The surface covered by the binder was made of helices and their connecting loops, with many acidic side chains among a few aromatic and other nonpolar ones. It belonged to a DNA mimic protein DMP19 C-terminal domain-containing protein from Acidobacteriaceae, and the binder was an antibody Fv. All structures and binding outcomes described here were computed predictions, not experimental measurements.

Target sequence: MEKSQLDLAAEAVYKKLDEVGGDPTKLPPVLQPVAILYTVQAMIDNGGFRYIFENDFPHTPPYSVFSNAYREIGAQEAANKLDRAVALFPFDHPEMNEEKRNEFMSTLDETSELFTLGDEVCGDESVWQRMEEYVAKHSDVFLQLNN

Starting Fv: VH: EVQLVQSGAEVKKPGASVKVSCKASGYTRNVGYSYWVRQAPGQGLEWIGEINIKSGRINFNEKFKSRATLTVDTSTSTAYLELSSLRSEDTAVYYCARGGNFEYWGQGTLVTVSS VL: DIQMTQSPSSLSASVGDRVTITCKASQNILKVLAWFQQKPGKAPKGLIRSGSILQSGVPSRFSGSGSGTDFTLTISSLQPEDFATYYCQQDFSIPVTFGQGTKVEIK

Predicted complex (target, then binder):
């Protein structure tokens, strides 16, 4: 079983993430897209946008933190779809209000736009490819973390 | 109503292969993951792997990766699990599942491996 | 791999009892935790998703709570159709893993 450069980078970044209490916005900016997207994209691959919106993330970051990370690696379409899904919530700051967020999610069915948008990001191999390219572009930073 | 209908029970010899089918009906979308889970007699649930219906991306439990093949035929809405090099410990009920959080389950397919 | 440990492994209860089943993850899984009910000879049936959200058609006597590593399934007033085996499941990290199961039996 062969570990990729991305997998090695993510392991090292997660150690740094633990040192800042799980808040990826406290990491050096170059590390943030990996700290965020390695987890967020894996969750979307497993359960679509439902897994994102029916969870609470440490320090309740605005969802724009996630979409900005997608843009940083060049995954513009994924970022746009996440932003559109967030805009479907009928109240401000859905990240801050678990109860209202879950209530809204429970009104949705399989045809709802939120899930249709998530399906287009679910299993999107171009996101993983762009993360790999991002790590390779900054290999001097990521390789030093593994020592 | 979403329904998952699996192929019938199978009896196999050690070293053989089995291919279990899972036909989905009632879906409004042709996306998401098709999941496979097994349950040996009197035992708990064990996830085998999953295949993304749209992209074909596969994730395996490492235990099965060398012997399992997951495929989907979107024209018939049917997912397949093929398990090769069968052993007696592969005797189990094999389930398919679909939907977020494994919402929909097939009825199960008993595979018996005996010499 | 993330291990899911359920307690108790079995219990005996009467109709009308409050039943509590716990599930502990070996590491933080946020709220990516589901509960399933399984009767003999049947496929599992989803009860709770995302730690606390009832699946469609599940009676309100079922509830889930917890986040991180410690989760609870509660049946507020046990009914005859609730005698079954219950499993928790994490889908936060591959491989997807299930708890060992909790068998709820008639007293």
């Amino acid at each position: 079983m062969e570990k990729s450069q991305l997998d090695l980078a993510a392991e090292a970044v997660y150690k740094k993430l633990d040192e800042v209490g799980g808040d990826p916005t406290k990491l050096p900016p170059v590390l943030q897209p990996v700290a965020i997207l390695y987890t967020v994209q894996a969750m979307i691959d497993n359960g679509g946008f439902r897994y994102i919106f029916e969870n609470d993330f440490p320090h309740t970051p605005p969802y724009s933190v996630f979409s900005n990370a997608y843009r940083e690696i060049g995954a513009q379409e994924a970022a746009n779809k996440l932003d559109r899904a967030v805009a479907l919530f009928p109240f401000d700051h859905p990240e801050m209000n678990e109860e209202k967020r879950n209530e809204f999610m429970s009104t949705l069915d399989e045809t709802s736009e939120l899930f249709t948008l998530g399906d287009e990001v679910c299993g999107d191999e171009s996101v993983w490819q762009r993360m790999e390219e991002y790590v390779a572009k900054h290999s001097d930073v990521f390789l030093q973390l593994n020592n | 109503e979403v329904q998952l209908v699996q192929s019938g029970a199978e009896v196999k010899k050690p070293g053989a292969s089995v291919k279990v089918s899972c036909k989905a009906s009632g879906y409004t979308r042709n996306v998401g993951y098709s999941y496979w889970v097994r349950q040996a007699p009197g035992q708990g649930l064990e996830w085998i792997g999953e295949i993304n219906i749209k992209s074909g991306r596969i994730n395996f439990n490492e235990k099965f990766k060398s012997r399992a093949t997951l495929t989907v035929d979107t024209s018939t809405s049917t997912a397949y699990l093929e398990l090769s090099s069968l052993r007696s410990e592969d005797t189990a009920v094999y389930y398919c599942a679909r939907g977020g959080n494994f919402e929909y389950w097939g009825q199960g397919t008993l595979v018996t491996v005996s010499s | 791999d993330i291990q899911m440990t359920q307690s108790p492994s079995s219990l005996s209860a009467s109709v009308g009892d409050r039943v509590t089943i716990t599930c502990k993850a070996s590491q933080n899984i946020l709220k990516v935790l589901a509960w399933f009910q399984q009767k003999p000879g049947k496929a599992p049936k989803g009860l709770i998703r995302s730690g606390s959200i009832l699946q469609s058609g599940v009676p309100s006597r079922f509830s889930g709570s917890g986040s991180g590593t410690d989760f609870t399934l509660t049946i507020s007033s046990l009914q005859p159709e609730d005698f079954a085996t219950y499993y928790c499941q994490q889908d936060f990290s591959i491989p997807v893993t299930f708890g060992q199961g909790t068998k709820v039996e008639i007293k």

Heavy- and light-chain residues carry the prefixes H: and L:, numbered sequentially along each chain, while unprefixed residues are the target's. Each candidate was made from the template, the best design up to that point, and compared with it.

The first candidate carried H:N101G in CDR-H3, where the asparagine had packed against Y51 and hydrogen-bonded to it. The substitution was expected to enhance affinity greatly, and this became the template. Glycine only grazed Y51, but H:K54 gained a hydrogen bond to the backbone of D119. Removing the side chain may have let the loops settle more favorably.

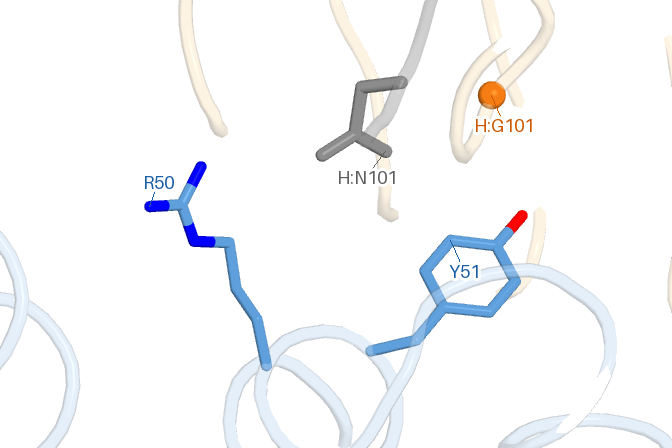
H:N101G beside R50 and Y51, with the old side chain in gray, the new in orange and target residues in blue. These views use one predicted model apiece and draw its polar contacts as dashes; only those that persist from model to model count as bonds in the text.

H:R57D was paired with L:L30G. The CDR-H2 arginine had formed a salt bridge with E125 and lain against W128, while the CDR-L1 leucine had touched F57 and P58. A large reduction in affinity was predicted, and no reliable binding arrangement emerged. Aspartate would put negative charge near E125 and glycine would give up nonpolar packing, so either could have been responsible.

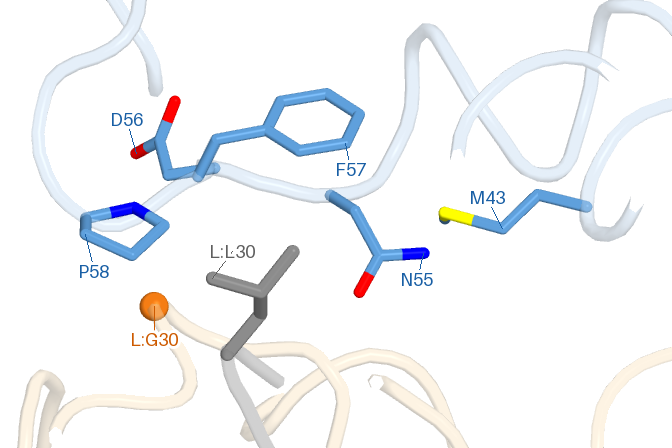
L:L30G near M43, N55, F57 and P58.

H:G32V added a side chain in CDR-H1, where glycine had only brushed D45, N46 and C122. This was expected to reduce affinity sharply. The complex could not be modelled with confidence, perhaps because a branched side chain lacked room or the loop needed a conformation suited to glycine.

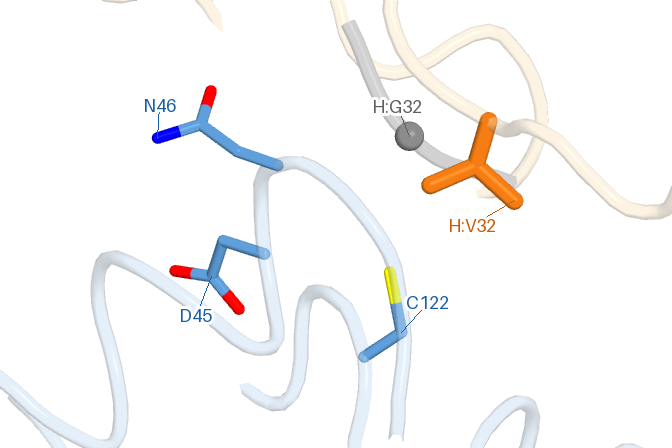
H:G32V near D45, N46 and C122.

Next, L:L30H replaced the leucine against F57 and P58, and L:I94W replaced a CDR-L3 isoleucine with no lasting target contact. Predicted affinity fell. Tryptophan reached Y38, A42 and W128, but histidine kept only P58. Hydrogen bonds also shifted: H:N52 gained one to the D45 backbone and L:S50 one to N55, while the L:K31 backbone lost its bond to N55. The new contacts apparently did not repay the disturbance, though neither substitution was isolated.

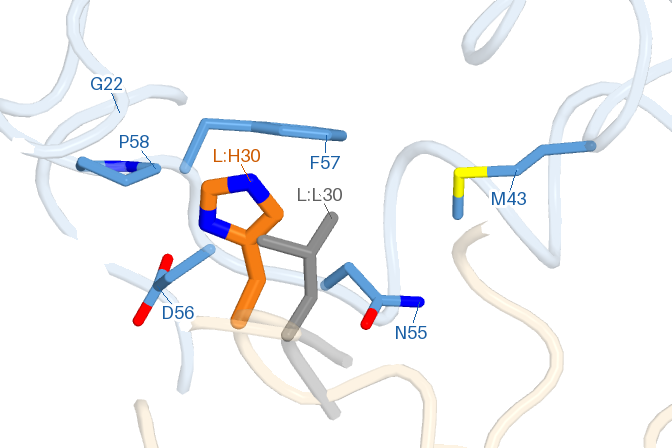
L:L30H near N55, F57 and P58.

H:R29Y and H:R57V exchanged two arginines. H:R29, in CDR-H1, had made a salt bridge with D119 and a hydrogen bond to the E110 backbone, and H:R57 had engaged E125 and W128. Together the substitutions were expected to reduce affinity severely. The model found no dependable placement, plausibly because neither neutral replacement could pair with an acidic side chain as arginine had.

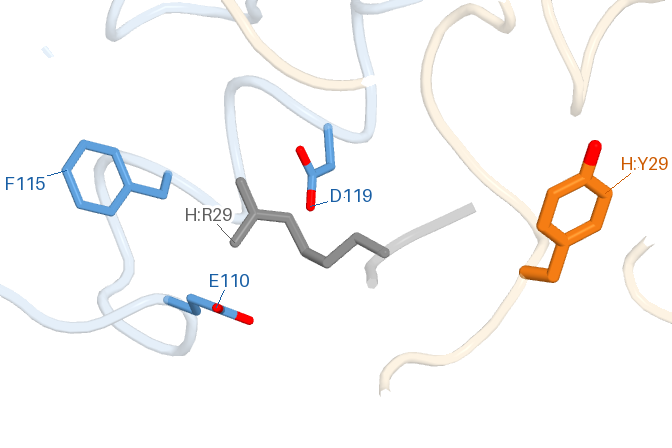
H:R29Y overlaid on the template's pose, near E110, F115 and D119.

Another candidate combined H:Y33F, at a CDR-H1 tyrosine resting on D45 and N46, with H:R57K, at the arginine spanning E125 and W128. The calculation pointed to much lower affinity. Phenylalanine kept the tyrosine's packing, whereas lysine touched E125 without the salt bridge and no longer packed against W128. L:S50 also lost its packing against E54. Weaker anchoring at H:57 and a less polar group at H:33 could both have contributed.

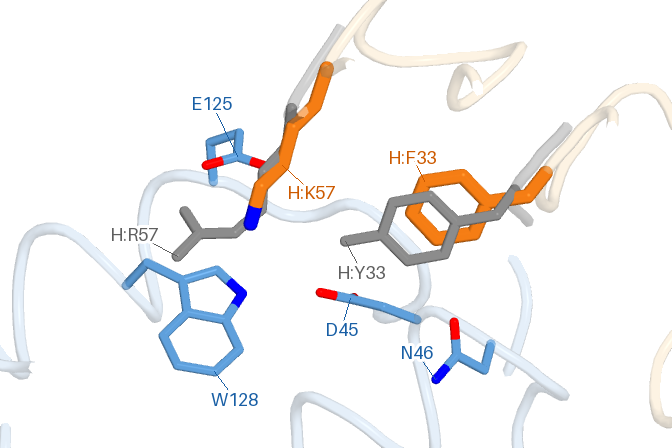
H:R57K and H:Y33F with D45, N46, E125 and W128.

L:R49H altered a framework arginine that formed a salt bridge with E54 while lying near the like charge of R50. Affinity was expected to drop steeply, and the Fv had no convincing position on the target. Histidine is shorter and mostly neutral, so losing the E54 pairing probably outweighed any relief from repulsion.

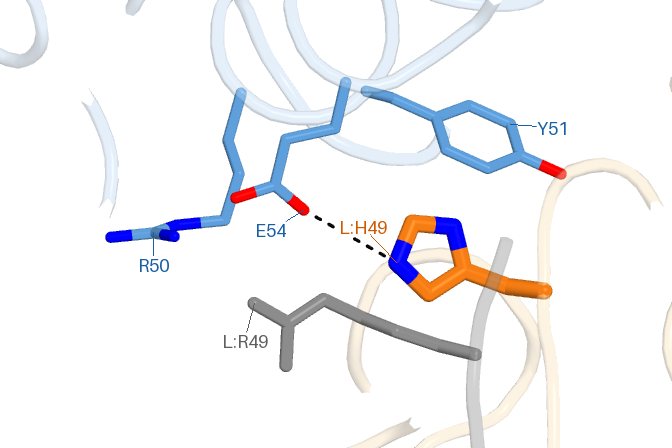
L:R49H beside R50, Y51 and E54.

H:R57K was then made alone, at the arginine contacting E125 and W128. It was expected to reduce affinity. Lysine again touched E125 but lacked the salt bridge and the W128 packing. Positive charge alone seemed insufficient: arginine's flat guanidinium group can pair with a carboxylate while lying against an aromatic ring. The larger loss in the earlier pair suggested that H:Y33F had added a cost of its own.

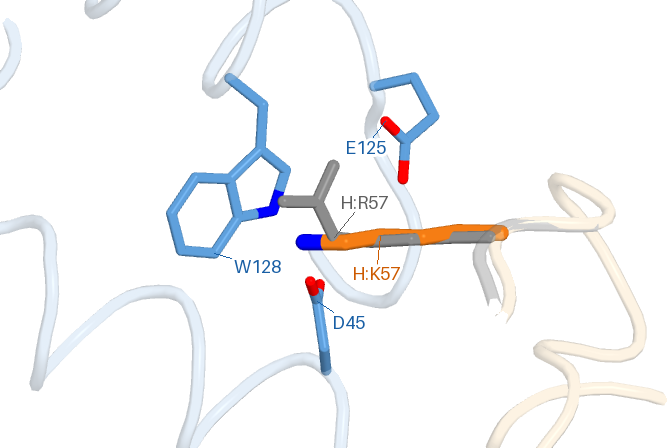
H:R57K near D45, E125 and W128.

H:Y27N in CDR-H1 and L:I94F in CDR-L3 both changed residues without persistent target contacts. The pair was predicted to reduce affinity markedly and gave no trustworthy complex. Direct contacts did not explain this, although altered loop shape was a possibility.

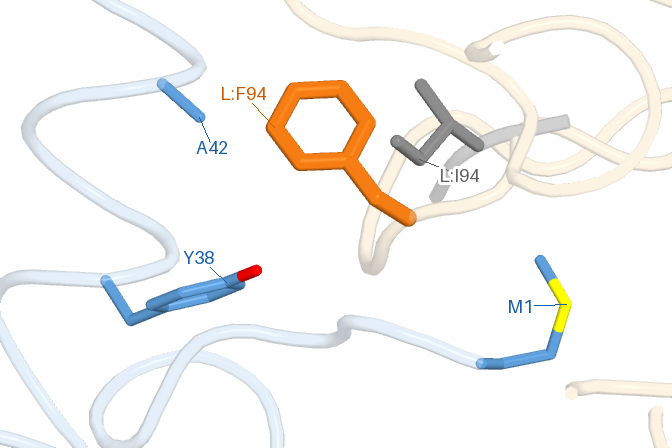
L:I94F with M1, Y38 and A42.

With H:R57Q, the arginine against E125 and W128 became a neutral amide. The expected loss of affinity was large, and no binding mode was well supported. Glutamine can donate hydrogen bonds but cannot form a salt bridge. Its faring worse than lysine suggested that both the charge and the shape of arginine mattered.

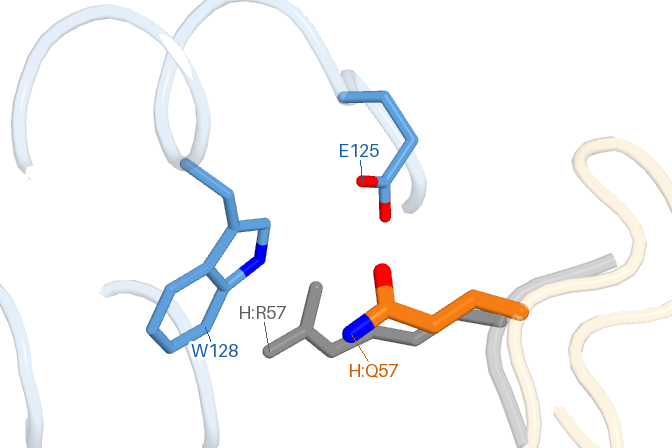
H:R57Q overlaid on the template's pose, beside E125 and W128.

L:I94F was also tested singly, replacing the isoleucine that had no stable hold on the target. This was expected to reduce affinity greatly, again leaving the placement uncertain. It could therefore account for the earlier paired result without H:Y27N. The cause remained unclear, and bulk alone was a poor explanation, since the candidate with tryptophan here had still docked.

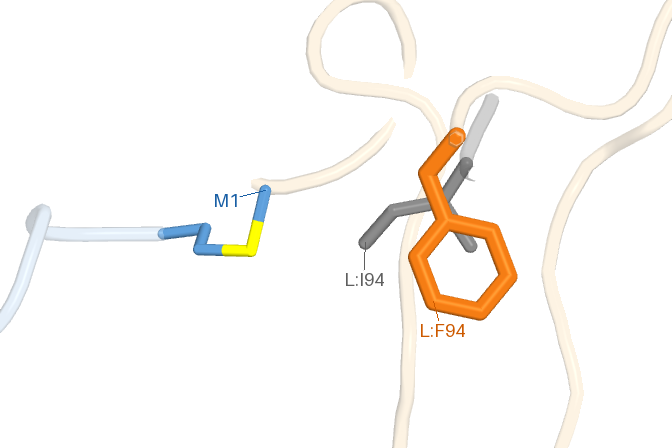
L:I94F overlaid on the template's pose, with M1.

H:S34N changed a CDR-H1 serine with no sustained target contact, and L:L30I changed the leucine on F57 and P58. The pair was expected to enhance affinity and was carried forward as the template. Isoleucine kept those contacts and added M43 and N55, while the asparagine made no steady contact and H:R29 lost some packing against D119. Isoleucine's branching nearer the backbone may have fitted this patch better, but an indirect benefit from H:S34N could not be excluded.

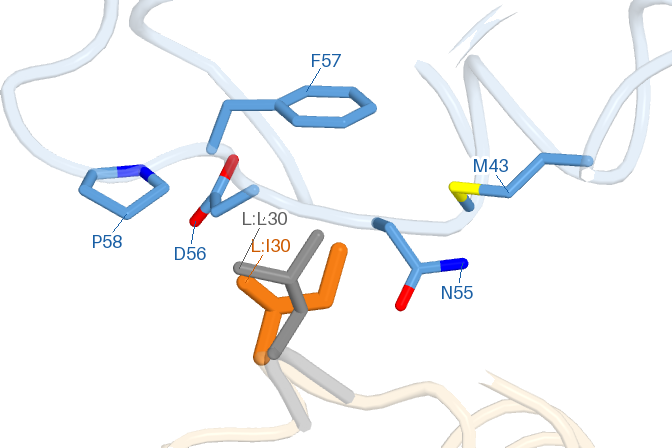
L:L30I among M43, N55, F57 and P58.

Within CDR-H1, H:V31G removed a valine touching D119 and C122, and H:Y33K replaced the tyrosine on D45 and N46. Predicted affinity rose, making this candidate the template. Glycine only skimmed C122, while lysine packed against D45 and hydrogen-bonded to N46. The L:D91 backbone gained a hydrogen bond to N46, and H:S55 lost contact with G123. A flexible, positive donor plausibly suited this acidic, polar site, though glycine may have helped by freeing the loop.

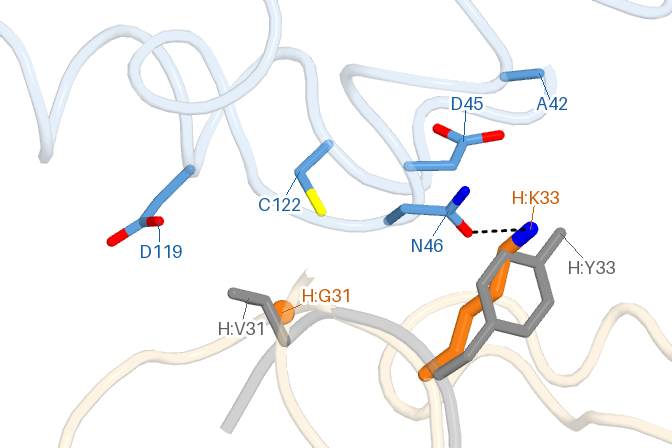
H:Y33K and H:V31G near D45, N46, D119 and C122.

L:F92Q replaced the CDR-L3 phenylalanine lying against T39. A large reduction in affinity was expected. Glutamine held no steady contact, and L:I30 lost its packing against M43 and N55. The ring may thus have both covered T39 and supported the neighboring CDR-L1 loop.

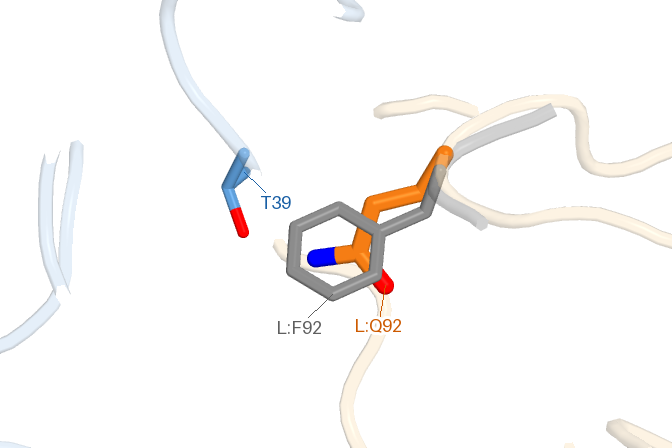
L:F92Q beside T39.

H:R29L was combined with L:D91A. The arginine had formed a salt bridge with D119, packed against F115 and hydrogen-bonded to its backbone. The CDR-L3 aspartate had packed against and hydrogen-bonded to Y51, with its own backbone bonded to N46. These substitutions were expected to reduce affinity drastically, and no credible complex resulted. Neither nonpolar side chain could supply the polar interactions, but their separate costs were unknown.

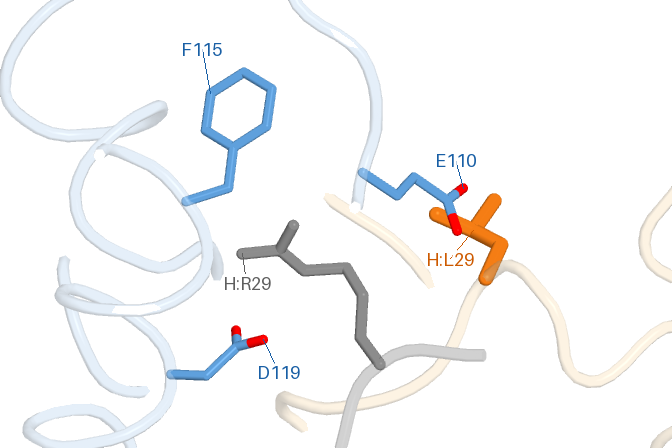
H:R29L overlaid on the template's pose, near E110, F115 and D119.

L:V32H changed a CDR-L1 valine that sat against M43 and Y51 and hydrogen-bonded to N55 through its backbone. The prediction was for far weaker affinity, with the binding geometry unresolved. A larger, more polar ring probably fitted poorly where the compact valine had nestled.

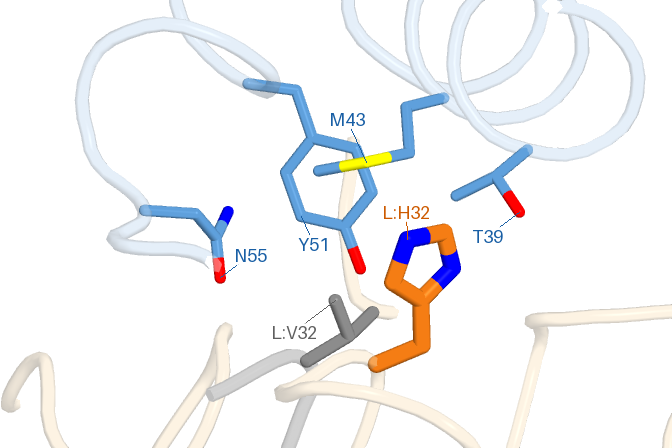
L:V32H among T39, M43, Y51 and N55.

H:K33Y and L:I30L restored two starting residues, replacing the lysine at D45 and N46 and the isoleucine on M43, N55, F57 and P58. The reversal was expected to reduce affinity strongly. Tyrosine packed without the N46 hydrogen bond, and leucine reached only F57 and P58. H:K54 also lost contact with G123, and L:I53 with N102. This supported the value of the lysine and isoleucine together, without separating their contributions.

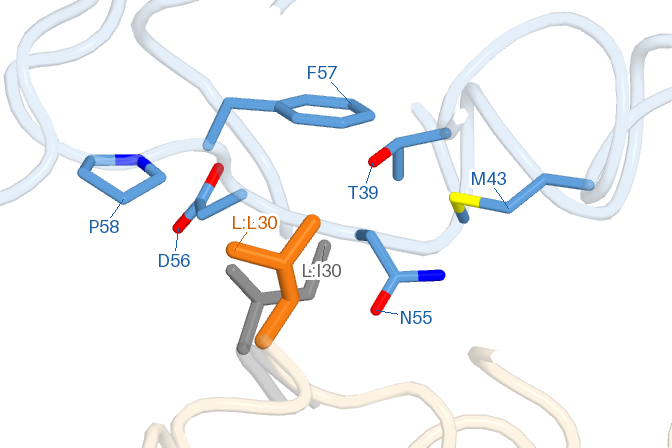
L:I30L near M43, N55, F57 and P58.

The best design overall therefore carried H:V31G, H:Y33K, H:S34N, H:N101G and L:L30I. Its interface was modelled with confidence, and it was expected to have much higher affinity than the starting Fv.

Final Fv: VH: EVQLVQSGAEVKKPGASVKVSCKASGYTRNGGKNYWVRQAPGQGLEWIGEINIKSGRINFNEKFKSRATLTVDTSTSTAYLELSSLRSEDTAVYYCARGGGFEYWGQGTLVTVSS VL: DIQMTQSPSSLSASVGDRVTITCKASQNIIKVLAWFQQKPGKAPKGLIRSGSILQSGVPSRFSGSGSGTDFTLTISSLQPEDFATYYCQQDFSIPVTFGQGTKVEIK

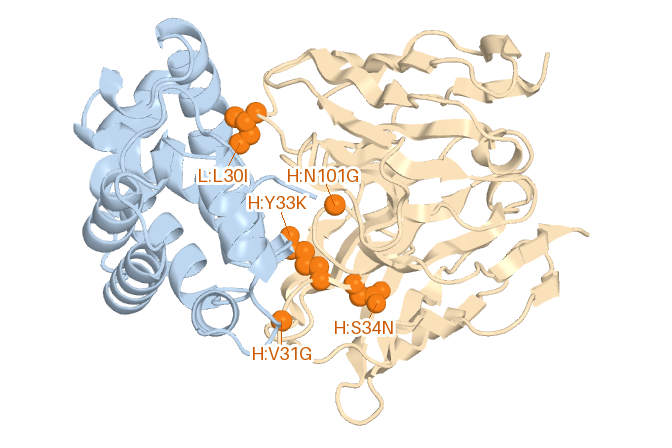
The final complex, with the target in pale blue, the binder in pale orange and side chains differing from the start as orange spheres.

For this target, the predictions favored positive side chains facing the acidic residues: arginine at H:57 for E125 and W128, at L:49 for E54 and, on evidence from paired substitutions, at H:29 for D119. Around N46 and Y51 they favored glycine at H:32 and H:101 within a hydrogen-bond network that included H:K33, H:Y35 and L:D91. The nonpolar contacts called for a close fit, with isoleucine at L:30 on M43, F57 and P58, valine at L:32 against M43 and Y51, and phenylalanine at L:92 over T39.

The predictions argued against replacing those arginines, even with lysine at H:57, against enlarging H:32 or L:32, and against trading the L:92 ring for a polar amide. They also disfavored an aromatic residue at L:94, although the isoleucine there had made no steady contact with the target.